# Tuning a minibinder against the nucleoside triphosphatase YtkD

The target, YtkD from Domibacillus: MTFEKGAFGQKPSHVLVLCRKEQAWLLTKHKVRGLECPGGKIEPGEALEAAARREVAEETGAVVSGLHFIGEYYVHVPEMPFLKAVFFAQVTDIEKKDDYLETDGPYIEIEDLLHVRFRDNYSFLMKDDMIALALSEVKRKGLVG

The starting 68-residue minibinder: MKTYTFKDFKEFIEEIIKNPKKGGLFGLAAFEHILDNSDFTDKEKEEAYKEIAEYIKLVMKYEAEQAQ

Modelled complex:
């Protein structure tokens, strides 16, 4: 994982968004995996920041009021490795939606995400140590207290 | 575009278990990618999630032993 944009010399294909609403984390309830950060595949011709805002809105109904690049995460997988762009978002106004697609909508986590991400109701994706690195960078940048 | 089989998943998880990474639990999104681009049956998906959970436990146990 790197905190420098473009360090891998390729464009990200996916986004992951650490969402902060007031003094809580905003997650989505993935129907199969459990609680996780909003994210997903960037659509053809879509800018990174547009994908981040779109995924947050689709999976939680939240409106992004501030968006900050955190880093890039290279995922090694047989034959199809890919790059995730990691953002931090300040969010406001969570609008209730009829359909959150692959998720059951927003979840507000008031506890320390660094520790609670290992609970059984959390997606295995949240147990990845890149989450800890991203949270450390968010704190280093002064984006949370 | 690759479609992963359950055999591909088993081979992948067996390979990464042979070489547990020092310094953390990384790359779990590889499992998401495999599952999202797979031909798994519902039973194979259930088994895959169990194996992912066991892999995570194994890596965490390895890291705890190395910190002693």

The site on YtkD has a hydrophobic stretch around Val75, Val77, Pro78, Met80 and Phe82, with charged Glu79 and Lys84 nearby. A second region runs through Phe118, Phe124, Leu125 and Lys127 to an acidic pair, Asp128 and Asp129. The binder meets these with its N-terminus, three helices and connecting loops.

Each round mutates the best design so far, the parent sequence, and is compared with it. Every structure and every gain, loss or tie here is a computational estimate, not a measurement.

## Round 1: K2R + Y4F + G27A

This combination ranks far lower than the starting design. Without its hydroxyl, binder residue 4 loses a hydrogen bond to the backbone of target Pro78. Ala27 loses glycine's backbone hydrogen bonds to target Tyr73 and Asp128, perhaps because the loop has little room for a methyl group. Arg2 keeps the salt bridge to target Glu79. The blame cannot be divided here.

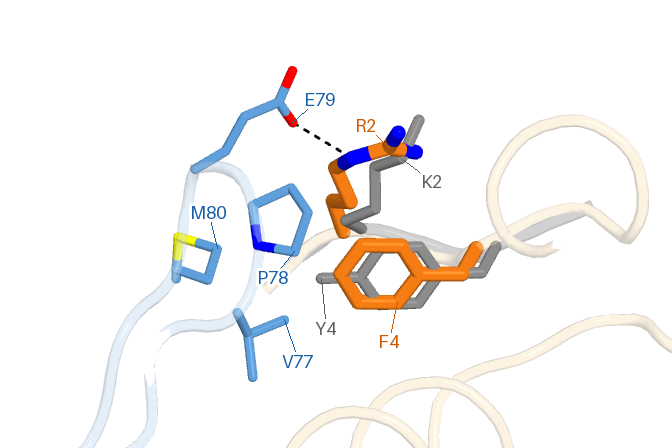
K2R and Y4F beside target Val77, Pro78, Glu79 and Met80, with old side chains gray, new ones orange and target residues blue. Only one of the repeated predictions is pictured each time, with dashes for its possible hydrogen bonds; some don't hold up in repeat predictions, and the text doesn't count them.

## Round 2: H33M

H33M is predicted to stabilize the complex and becomes the parent sequence. In the binder's second helix, methionine touches the same target residues as histidine: Val77, Met80 and Phe82. A flexible, nonpolar chain probably suits this greasy patch better than a polar ring. The gain comes even though binder Glu32 loses its salt bridge to target Arg33.

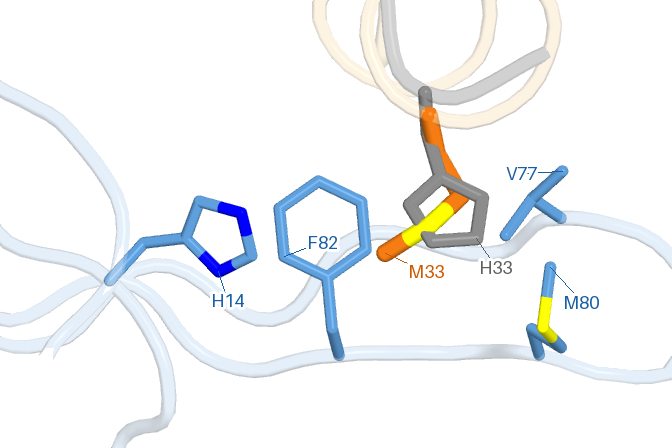
H33M with target His14, Val77, Met80 and Phe82.

## Round 3: G23N + F26N + E63R

The triple mutant ranks higher, and all three mutations carry forward. In the third helix, binder Glu63 sits near the like-charged target Asp129, whereas Arg63 forms a salt bridge with it, a plausible though unisolated source of the gain. Binder Asn26 trades phenylalanine's contacts with target Asp129, Met130 and Leu133 for a backbone hydrogen bond to Asp129. Asn23 makes no lasting contact with YtkD.

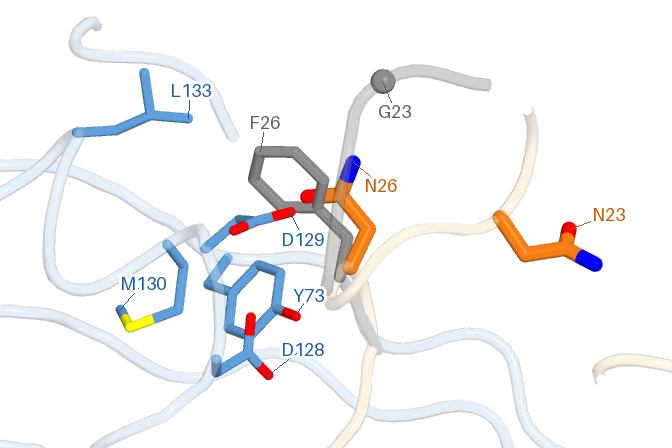
F26N and G23N with target Tyr73, Asp128, Asp129, Met130 and Leu133.

## Round 4: E32Q

E32Q leaves the ranking about level, and the parent sequence stays. Neutralizing this second-helix residue removes its salt bridge to target Lys84 and its contact with Leu125. Glutamine rests against target Arg33 and Phe124 instead, which suggests the charge is dispensable.

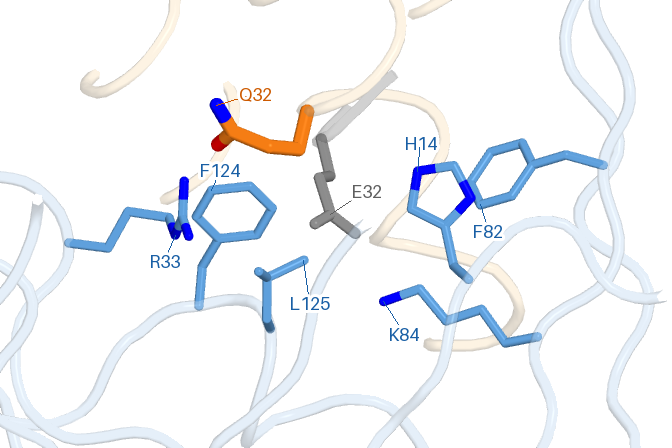
E32Q among target His14, Arg33, Phe82, Lys84, Phe124 and Leu125.

## Round 5: A29S + M33Y + Y49M

Together these mutations are predicted to destabilize the complex, so they are dropped. Binder Ser29 gains a hydrogen bond to target Lys84 but loses alanine's backbone bond to Asp128. Tyr33 meets the same hydrophobic patch as methionine, with a bulkier, stiffer group. Met49 keeps target Phe124 but lets go of Val32 and Arg33. Any of these changes could contribute.

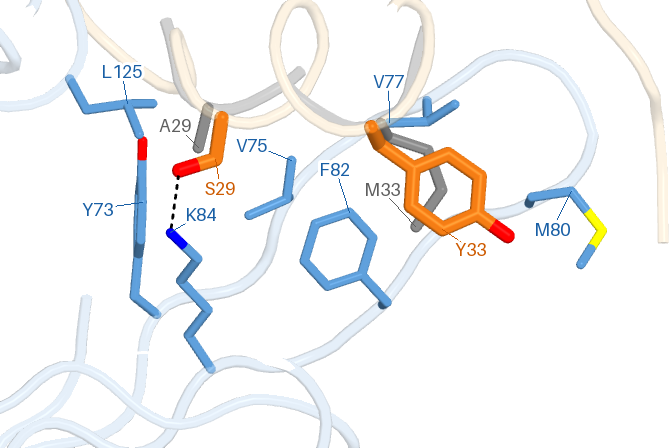
A29S and M33Y with target Tyr73, Val75, Val77, Met80, Phe82, Lys84 and Leu125.

## Round 6: Y49N

The ranking hardly moves with Y49N, which is not kept. In the binder's third helix, Tyr49 lies against target Val32, Arg33 and Phe124, while asparagine only grazes Phe124. The ring's contacts apparently add little, making position 49 a less likely culprit in round 5.

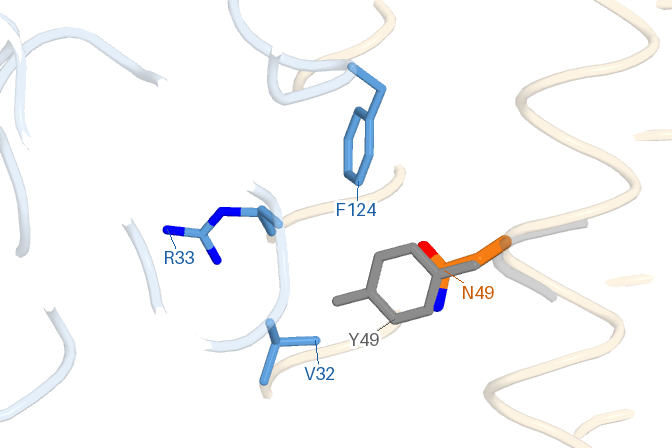
Y49N with target Val32, Arg33 and Phe124.

## Round 7: L25F

L25F ranks lower and is discarded. Binder Leu25, in the loop before the second helix, touches target Phe118 and hydrogen-bonds to Asp129 through its backbone. Phenylalanine adds contact with target Asp128 and Asp129, but some of the loop's hydrogen bonding to Asp129 disappears, including that from binder Asn26. The larger ring may push the backbone out of position.

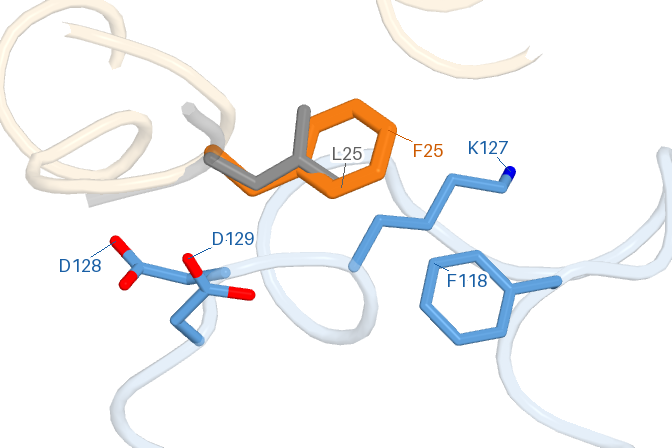
L25F beside target Phe118, Lys127, Asp128 and Asp129.

## Round 8: N26F

Restoring phenylalanine at binder position 26 makes no appreciable difference, so Asn26 stays. The backbone bond to target Asp129 gives way to contacts with Tyr73, Asp129, Met130 and Leu133, apparently an even trade. This points to E63R or G23N as the source of the gain in round 3.

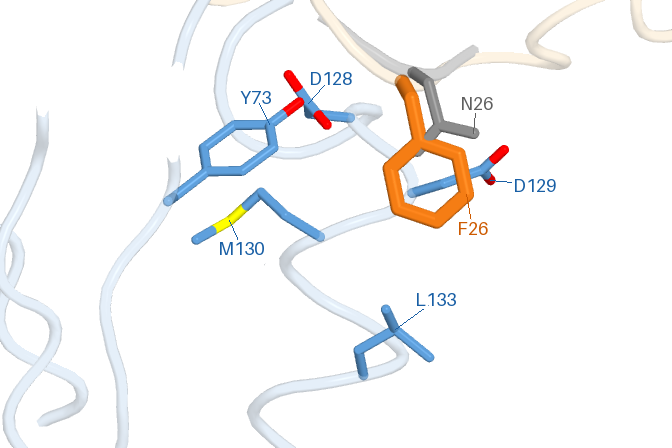
N26F with target Tyr73, Asp128, Asp129, Met130 and Leu133.

## Round 9: L28S + D36E + M60V

A large predicted destabilization follows, and the set is rejected. At the start of the binder's second helix, Ser28 keeps the backbone bond to target Asp128 but loses leucine's contact with Lys127. Binder Leu25 and Gly27 also lose backbone bonds, to target Asp129 and Tyr73 respectively. Glu36 gains a hydrogen bond to target His14, and Val60 still touches Phe118. Leucine may brace the neighboring loop, though L28S is not tested alone.

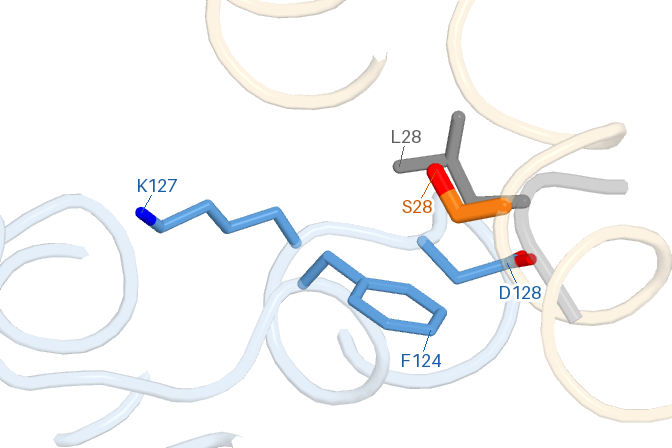
L28S with target Phe124, Lys127 and Asp128.

## Round 10: I56Q

I56Q ranks far lower, leaving the parent sequence unchanged. From the binder's third helix, Ile56 reaches target Phe124 and Lys127, but glutamine retains only Lys127. A polar amide is probably a poor substitute for hydrocarbon against the aromatic ring, and it may also disturb the binder's own core.

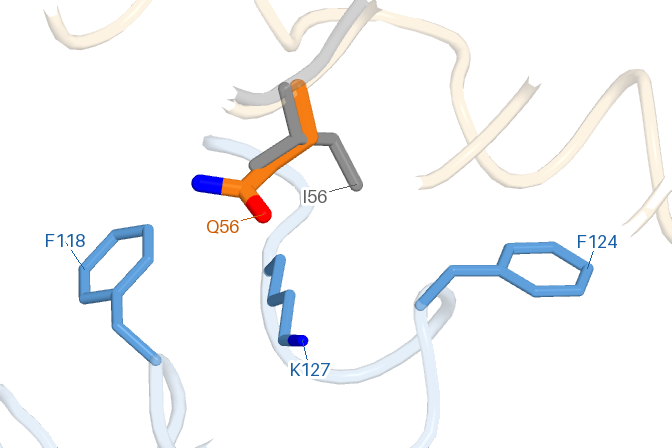
I56Q with target Phe118, Phe124 and Lys127.

## Round 11: P20Y

With P20Y the design ranks higher and becomes the new parent sequence. Neither residue makes steady contact with YtkD from this spot in the first helix, and the only addition is binder Leu25 touching target Asp129. The contacts do not really explain the gain, although replacing proline could let the helix and following loop settle differently.

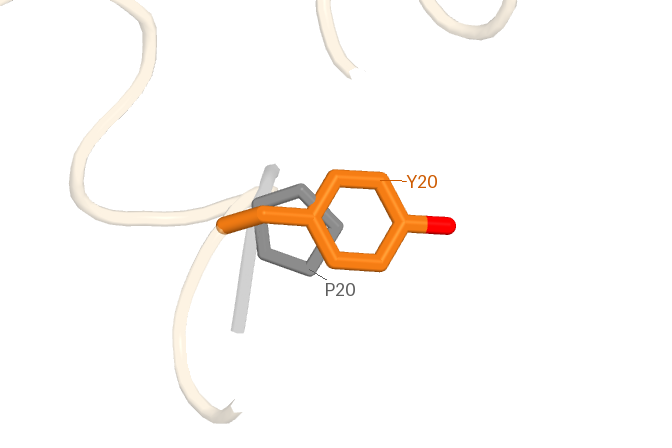
P20Y, with no target residue close enough to be drawn.

## Round 12: M60E

M60E is predicted to leave stability about the same and is not adopted. Glutamate touches target Phe118 from the third helix just as methionine does, while binder Leu25 loses its contact with target Asp129. Tolerance of a charge suggests that position 60 is partly exposed.

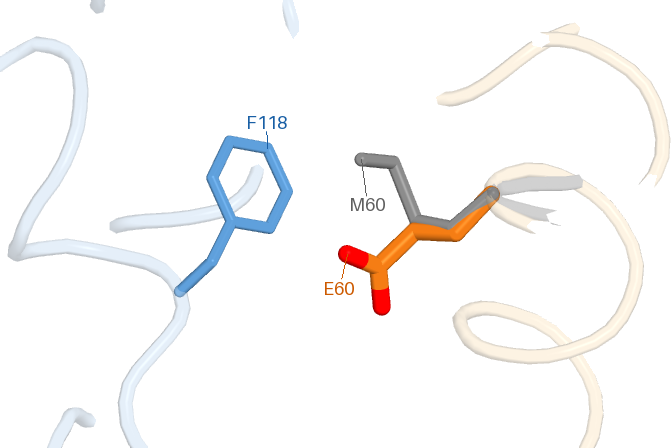
M60E next to target Phe118.

## Round 13: F12Y + L25I + F31E

These three rank lower together and are set aside. Binder Tyr12 still touches target Pro78, and Ile25 keeps Phe118 and its backbone bonds to Asp129. Glu31, however, abandons phenylalanine's contact with target Phe124, and binder Asn26 and Ala29 lose backbone bonds to the acidic pair. Losing the aromatic contact is a plausible cause, but the mutations are not separated.

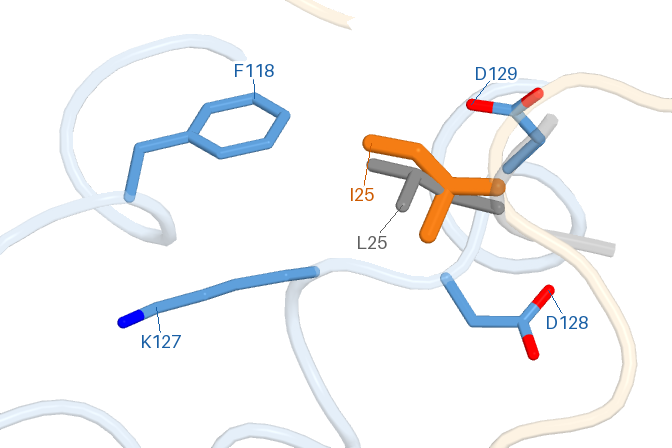
L25I beside target Phe118, Lys127, Asp128 and Asp129.

## Round 14: Y4H

Y4H is predicted to destabilize the complex, so tyrosine stays. Near the binder's N-terminus, Tyr4 lies against target Val77 and Met80 and hydrogen-bonds to the Pro78 backbone. The shorter histidine keeps only Met80. Phenylalanine misses the same bond in round 1, suggesting that tyrosine's reach and hydroxyl both matter.

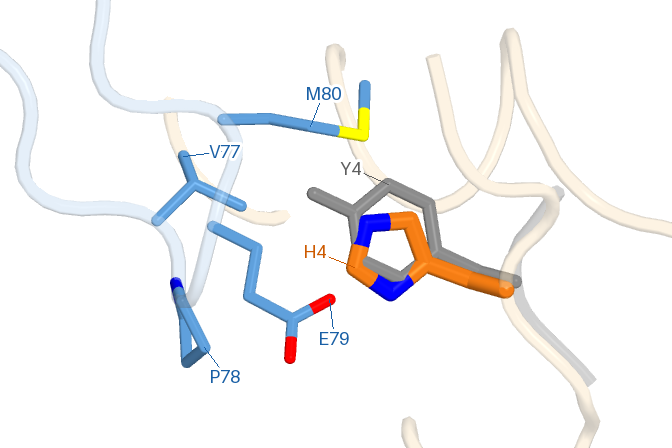
Y4H with target Val77, Pro78, Glu79 and Met80.

## Round 15: A30G

A30G roughly ties with the parent sequence, which is retained. Without alanine's methyl group, this second-helix position only brushes target Val75 and Val77. Binder Tyr4 also loses Val77, but binder Phe12 picks it up, perhaps compensating.

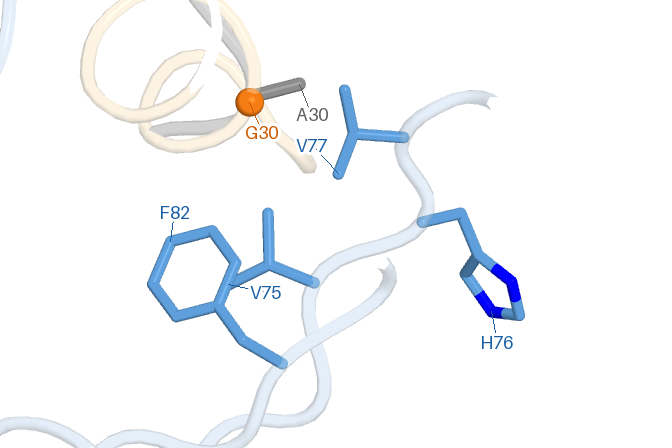
A30G with target Val75, His76, Val77 and Phe82.

## Round 16: K2R

On its own, K2R is neutral in the ranking and is not carried forward. Arginine preserves lysine's salt bridge to target Glu79 and its contact with Met80. The steep drop in round 1 therefore more likely stems from Y4F, G27A or both.

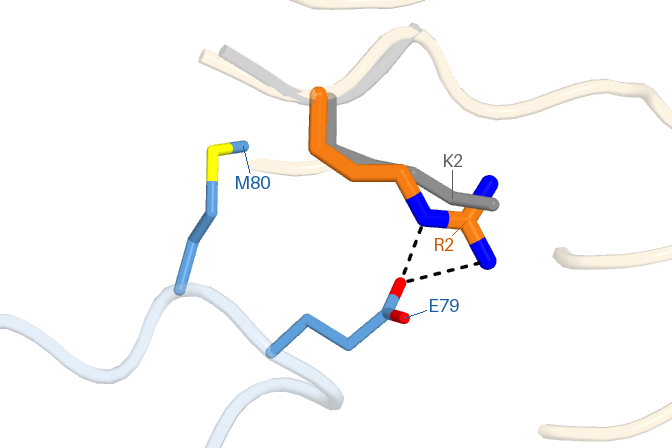
K2R with target Glu79 and Met80.

## The final design

The best design comes from round 11 and carries P20Y + G23N + F26N + H33M + E63R. It ranks far higher than the starting design, and its interface is predicted with confidence.

Its sequence: MKTYTFKDFKEFIEEIIKNYKKNGLNGLAAFEMILDNSDFTDKEKEEAYKEIAEYIKLVMKYRAEQAQ

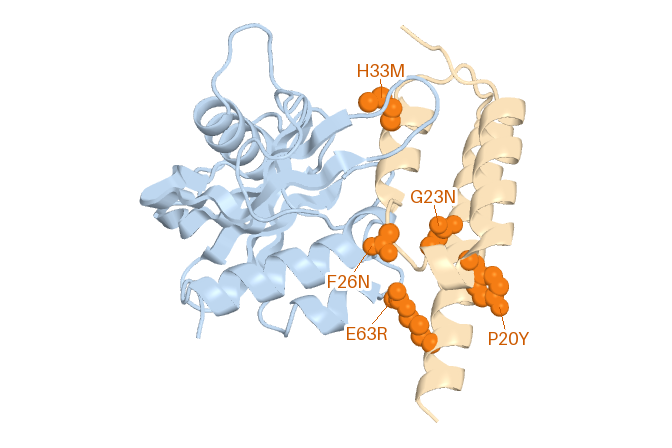
The final complex, with the target pale blue, the binder pale orange and side chains that differ from the start shown as orange spheres.

## What YtkD wants from a binder

The predictions favor nonpolar side chains on both hydrophobic regions: methionine at binder position 33 against target Val77, Met80 and Phe82, and isoleucine at 56 against target Phe124. They also favor tyrosine at binder position 4, which reaches the backbone of target Pro78.

Around target Asp128 and Asp129, the favored arrangement is a binder loop that hydrogen-bonds through its backbone, with leucine at 25. Mutations tested only in combination give weaker support to binder Gly27, Leu28, Phe31 and a positive charge at 63. Tyrosine at 20 helps for reasons that remain unclear.

Binder positions 26, 30, 32, 49 and 60 each tolerate the single substitution tried, and position 2 takes lysine or arginine. The predictions argue against a bulky ring at 25, a polar residue at 56, a shorter side chain at 4 and, more tentatively, an acid at 63 facing target Asp129.